# Side-chain changes in a nanobody against a POTRA domain-containing protein

The site on this POTRA domain-containing protein from Comamonadaceae mixes aromatic and aliphatic side chains with positively charged ones. A binder must cover the nonpolar surface while compensating any polar groups that it screens from water. All structures and effects on binding described here are computed, and none has been tested experimentally.

Target sequence: MPKSCPEKKKYRVLLKRAALAIALIVGGWYFVTPTYDRSHYSPRRVYRLDYYEASWLQRLTHMDMRYPHVIRLYRVEPRTLLGTSDVVDLWINGQLYWYLNPPMNKVRVGRDVVFENIPPECADCPPLTDAEIMP

Starting nanobody: QVQLVESGGGLVQAGDSLRLSCAASGLIFIIEAMGWFRQAPGREREFVASIGLRRDNKYGTDSVKGRFAISRDNAKNTMYLQMNSLKPEDTAVYYCAARLGYEYGFHFSYWGQGTQVTVSS

The two are predicted to dock like this:
């Protein structure tokens, strides 16, 4: 019979400890990381809004909110983060507006999220229609 | 498909009251939320008030909150906006909006044609 036992048990214990450590790291990461929800592109796809559900940690200080989210605005090419909102409640408060026609130059999500000083998508393009501003 | 029809708009004097109504019709299963928006020419469309299925409400500004009251009759799929102490700055086209219970998202998918409210000084 081959020597079976202490060395093989030792490796199994080490593997179980490693698996537990990985599970705790993954679990901790999910606790502090906002969860991707959805994206919306601007009418000419120059900009993108990414919506994230607030992390469990963030929810601890915002328990009065029904749909706590964080909103991020990006320029698509080159990919550039233009702004990040605070944690906001999007429950019946998430209407999206692409007010990119001068002089407004802003992106609004509901009452509480405004990204100011956002350039028009295209200098020589026709102004956005009302349907494009509020999809 | 849902159709929304606003009514109750018109011309009034400053200090007067108006009651706007929005009736929803069509293939309606459940309307989770309804809302009022307003827009004057050349201005941003402004959130006025919204109300959920459990009559949980939200108002756009403190001035509106103190003067306007939103309500809904779930049995009739009808929403109301009582507008008191009207001011000339309340002049706008008022739009009804709705979100159905099966919809995913945070915006309103169904919109009425609008009703004009004009408040003269």

Numbering is sequential along each chain and follows no antibody scheme. Each mutant is compared with the parent sequence, the best design up to that point.

## Tyr104 to Ala and His107 to Lys

In the nanobody's CDR3 loop, Tyr104 has no stable contact and His107 rests against target Gln95. The mutant is predicted to diminish binding. It has no reliable modeled pose, so contacts cannot show which change is responsible.

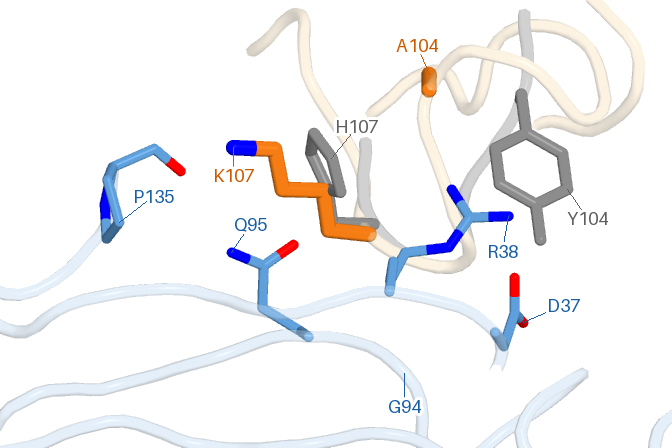
Tyr104 to Ala and His107 to Lys near target Arg38 and Gln95, with old side chains gray, new ones orange and target residues blue. Each close-up shows one of several predicted models, with close polar atoms joined by dashes; only those that persist from model to model count as bonds in the text.

## Phe106 to Leu and Phe108 to Asp

CDR3 Phe106 sits among target Tyr51, Tyr67, His69, Leu90 and Gly94, while Phe108 makes a backbone hydrogen bond to target Gln95. Replacing both rings is predicted to diminish binding. The pose is uncertain, but lost nonpolar packing is a plausible cause.

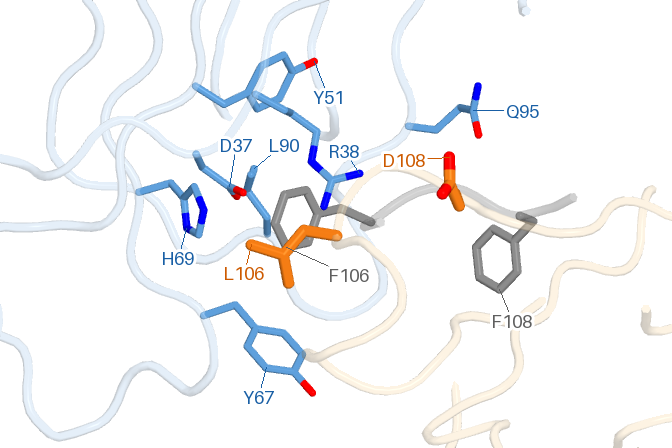
Phe106 to Leu and Phe108 to Asp, with target Tyr67, His69, Leu90 and Gln95.

## Tyr59 to Trp and Gly105 to Arg

Tyr59 in CDR2 forms a backbone hydrogen bond to target Arg111, and Gly105 in CDR3 grazes target Arg38. Diminished binding is predicted, with no dependable pose. Both changes add bulk, and the new arginine may be repelled by Arg38.

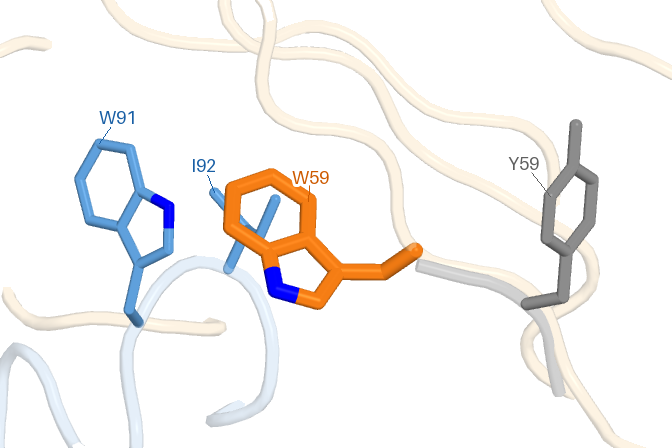
Tyr59 to Trp, overlaid on the parent pose near target Trp91 and Ile92.

## Glu32 to Asp and Arg99 to Val

Glu32 in CDR1 and Arg99 in CDR3 both lie against target Trp91. Shortening the two is predicted to diminish binding. The mutant cannot be placed reliably, leaving the cause open, and the starting nanobody remains the parent sequence.

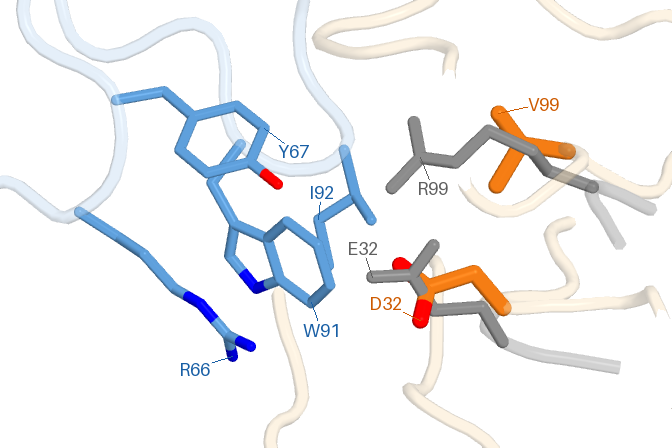
Glu32 to Asp and Arg99 to Val, overlaid on the parent pose near target Arg66 and Trp91.

## Arg99 to Val and Gly105 to Pro

Within CDR3, Arg99 contacts target Trp91 and Gly105 only brushes target Arg38. This pair of changes is predicted to boost binding, and both enter the parent sequence.

The pose shifts. Pro105 lies against target Tyr67 and Trp91 and forms a main-chain hydrogen bond with target Ile92, which Val99 touches lightly. Binder Ala33 and Phe47 gain contacts with target Ile92 and Arg111, respectively, although binder Arg55 approaches the like-charged target Arg66. Proline probably stiffens the loop while offering a nonpolar ring to the aromatics. Val99 also occurs in the preceding mutant, but neither pairing isolates its effect.

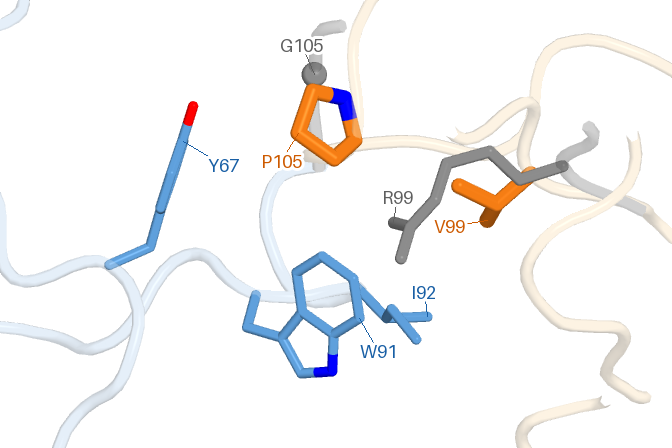
Arg99 to Val and Gly105 to Pro near target Tyr67, Trp91 and Ile92, with the earlier binder overlaid on the mutant's pose.

## Ala33 to Asp and Tyr59 to Trp

Ala33 in CDR1 now meets target Ile92, and Tyr59 in CDR2 leans on target Arg111. The changes are predicted to diminish binding sharply, and no clear pose emerges. A carboxylate beside isoleucine would be costly to bury, and tryptophan may again be too large.

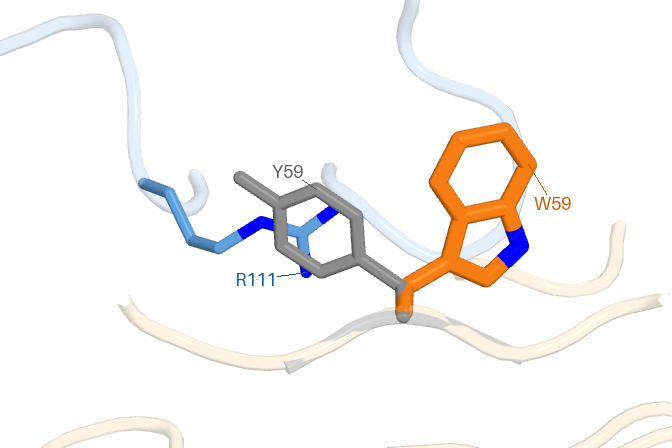
Tyr59 to Trp, overlaid on the parent pose beside target Arg111.

## Pro105 to Leu and Phe106 to Leu

These CDR3 neighbors together cover target Tyr67, His69, Leu90 and Trp91 and pair with the target backbone from Ile92 to Gly94. The double leucine mutant is predicted to diminish binding greatly. Its placement is unreliable, perhaps because it loses both a backbone restraint and an aromatic face.

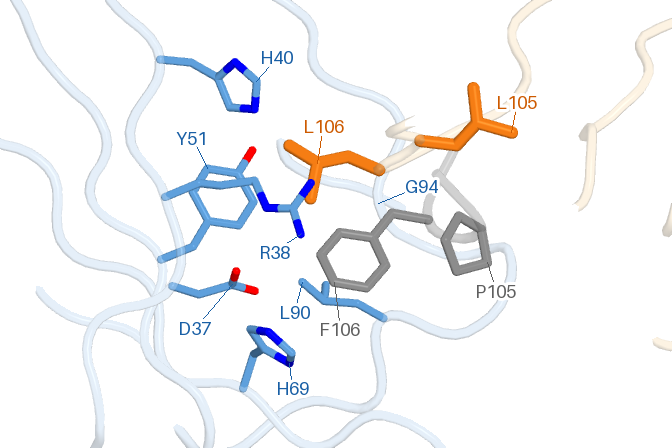
Pro105 to Leu and Phe106 to Leu, overlaid on the parent pose near target Tyr51, His69 and Leu90.

## Lys58 to Leu and His107 to Val

Lys58 in CDR2 has no persistent contact, whereas His107 in CDR3 abuts target Gln95. Together the changes are predicted to boost binding, and both are carried forward.

Val107 contacts target Gly94 as well as Gln95, and Leu58 skims target Arg111. Binder Arg54 replaces Arg55 near target Arg66, and binder Trp111 leaves target Met134. The gain may reflect valine's compact fit, less positive charge facing a basic site, or both.

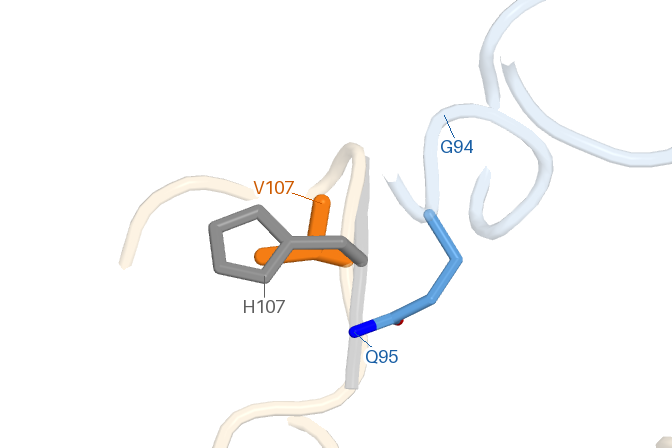
His107 to Val beside target Gly94 and Gln95.

## Asp56 to Glu and Phe108 to Ile

Asp56 in CDR2 forms a salt bridge with target Arg66. Phe108 in CDR3 covers target Ile92 and makes a backbone hydrogen bond to target Gln95. Although charge and hydrophobic character are conserved, the mutant is predicted to diminish binding severely. No trustworthy pose results, suggesting that length or shape matters at one or both positions.

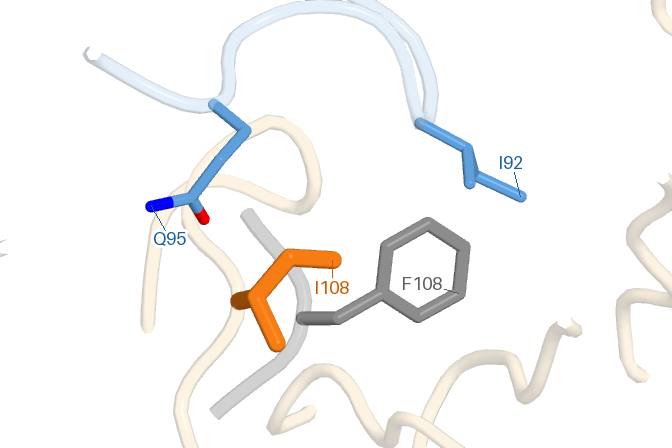
Phe108 to Ile beside target Ile92 and Gln95.

## Tyr104 to Thr and Phe106 to Leu

In the current CDR3, Tyr104 lies along target Arg38 and hydrogen-bonds to it, while Phe106 contacts target Tyr67, His69 and Leu90. The smaller residues are predicted to diminish binding. Thr104 loses Arg38, and Leu106 keeps its main-chain hydrogen bonds but no longer reaches His69. Either loss could account for the decline.

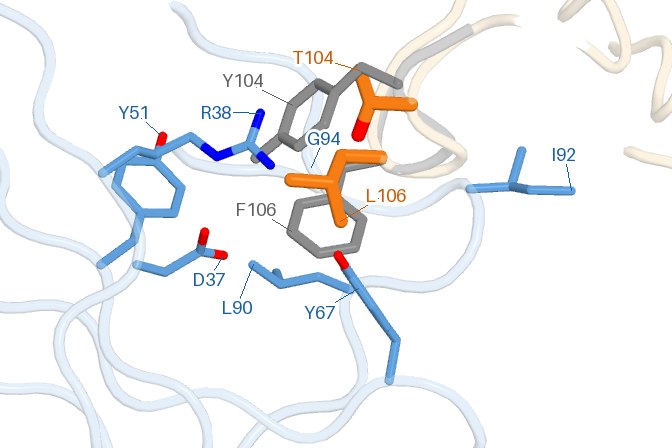
Tyr104 to Thr and Phe106 to Leu, with target Arg38, Tyr67 and Leu90.

## Asp56 to Asn and Phe106 to Leu

CDR2 Asp56 pairs with target Arg66, and CDR3 Phe106 nestles against target Tyr67, His69 and Leu90. The prediction is for diminished binding. Neutral Asn56 gives up the salt bridge, and Leu106 again misses His69. Both the charge and the ring's reach may therefore contribute.

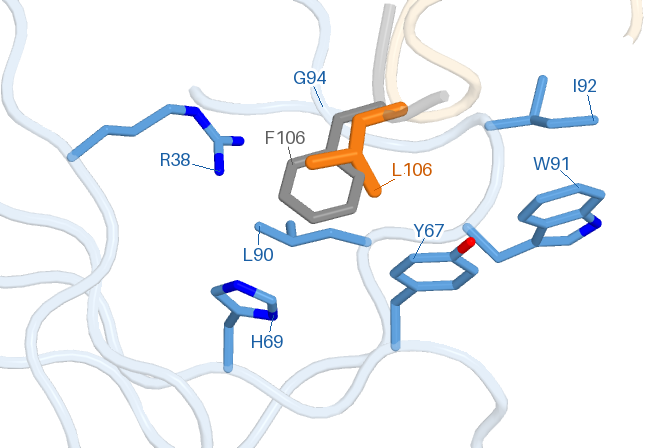
Phe106 to Leu among target Tyr67, His69 and Leu90.

## Tyr104 to Gln and Pro105 to Met

In CDR3, Tyr104 engages target Arg38 and Pro105 faces target Tyr67 and Trp91. This mutant is predicted to diminish binding markedly.

Gln104 has no lasting contact, yet Met105 retains proline's partners, including the backbone of target Ile92. Elsewhere CDR2 gains contacts, while binder Glu32, Glu44 and Phe47 lose packing against target Trp91, Lys106 and Arg111, respectively. Lost loop rigidity may add a cost that contacts do not reveal.

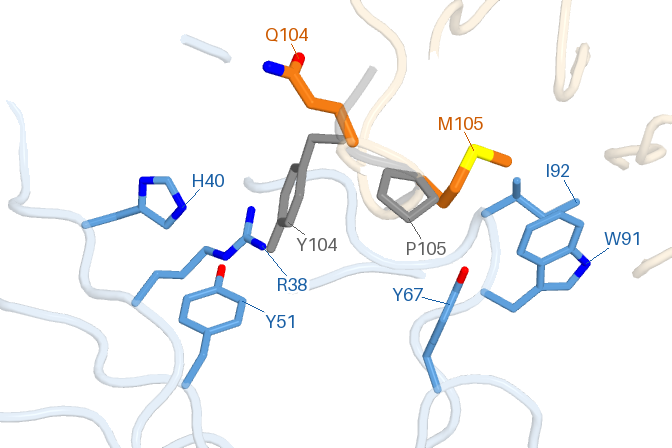
Tyr104 to Gln and Pro105 to Met, with target Arg38, Tyr67, Trp91 and Ile92.

## Tyr104 to Gln and Pro105 to Ile

The same CDR3 residues, which contact target Arg38, Tyr67, Trp91 and Ile92, change here to an amide and a branched side chain. Binding is again predicted to diminish steeply.

Gln104 scarcely reaches Arg38. Ile105 still meets the aromatics but loses the main-chain bond to Ile92, and framework contacts rearrange. Nonpolar bulk alone seems not to substitute for proline, although Gln104 may share responsibility in both mutants.

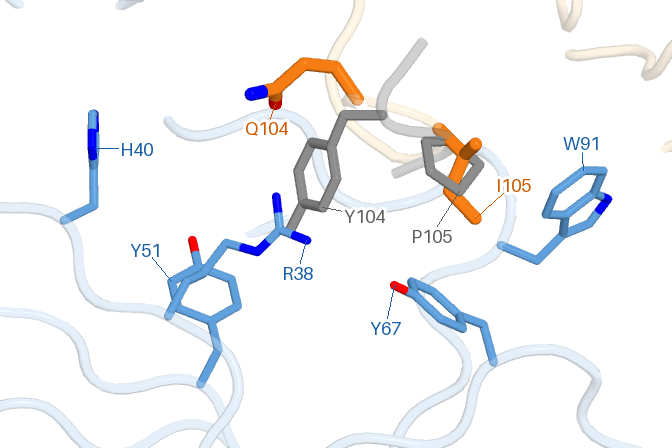
Tyr104 to Gln and Pro105 to Ile, with target Arg38, Tyr67 and Trp91.

## Gly52 to Asp and Tyr104 to Asp

Gly52 in CDR2 makes no stable contact, and Tyr104 in CDR3 hydrogen-bonds to target Arg38. The two aspartates are predicted to boost binding and join the parent sequence.

Asp104 forms a salt bridge with Arg38, and Asp52 rests against target Trp91 and hydrogen-bonds to it. Binder Phe106 now also reaches Arg38, while Val107 loses target Gly94. Charge pairing and the added hydrogen bond probably help, though their shares cannot be separated.

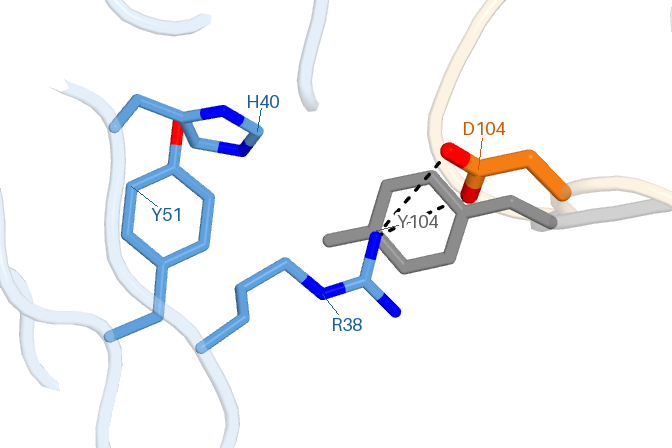
Tyr104 to Asp near target Arg38, His40 and Tyr51.

## Glu32 to Asp and Val107 to Phe

Glu32 in CDR1 lightly touches target Arg66 and Trp91, and Val107 in CDR3 sits against target Gln95. The mutant is predicted to diminish binding, so the parent sequence stands. Asp32 grazes only Trp91, Phe107 adds target Leu96, and binder Arg55 moves against Arg66. That meeting of like charges may be unfavorable, but the contacts give no clear explanation.

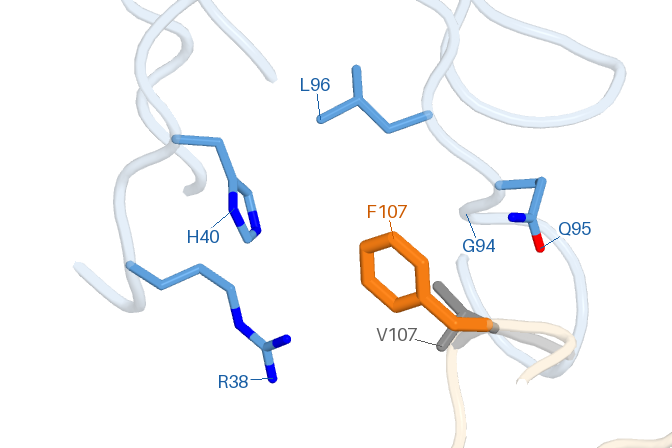
Val107 to Phe near target Gly94, Gln95 and Leu96.

## The resulting design

The best design combines Gly52 to Asp, Lys58 to Leu, Arg99 to Val, Tyr104 to Asp, Gly105 to Pro and His107 to Val. Together these changes are predicted to boost binding greatly over the starting nanobody, and the interface is modeled with confidence.

Final sequence: QVQLVESGGGLVQAGDSLRLSCAASGLIFIIEAMGWFRQAPGREREFVASIDLRRDNLYGTDSVKGRFAISRDNAKNTMYLQMNSLKPEDTAVYYCAAVLGYEDPFVFSYWGQGTQVTVSS

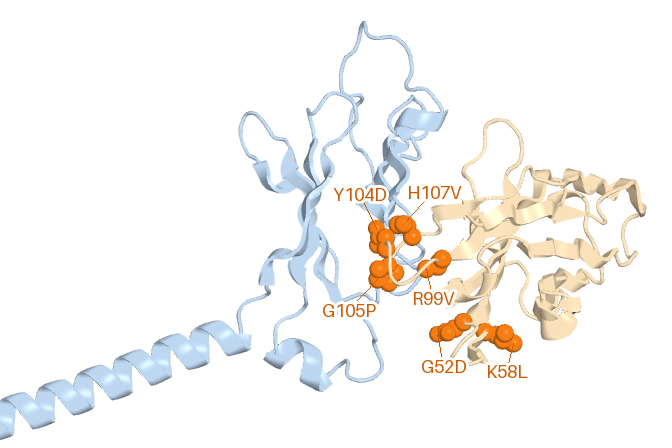
The whole final complex, with the target pale blue, the binder pale orange and side chains that differ from the start as orange spheres.

## What the predictions favor

The predictions favor a CDR3 that hydrogen-bonds through its backbone to the target loop from Ile92 to Gln95. Within it, they favor a rigid Pro105 against target Tyr67 and Trp91, an aromatic Phe106 reaching target His69, and a compact Val107 beside target Gln95. Binder Ala33, Tyr59, Val99 and Phe108 surround target Ile92 with nonpolar surface.

Around this core, acidic side chains are favored where they have a partner: Asp104 with target Arg38, and Asp52 with target Trp91. Framework Glu44, which is never varied, bridges target Lys106 and Arg108, while binder Arg45 and Phe47 extend the interface.

Changes to avoid include replacing Pro105, removing the ring at binder position 106 or 108, placing a charge at 33, enlarging Tyr59 or Val107, altering Asp56, and losing the contact from 104 to target Arg38. Because every mutant carries two changes, these single-position preferences remain inferences.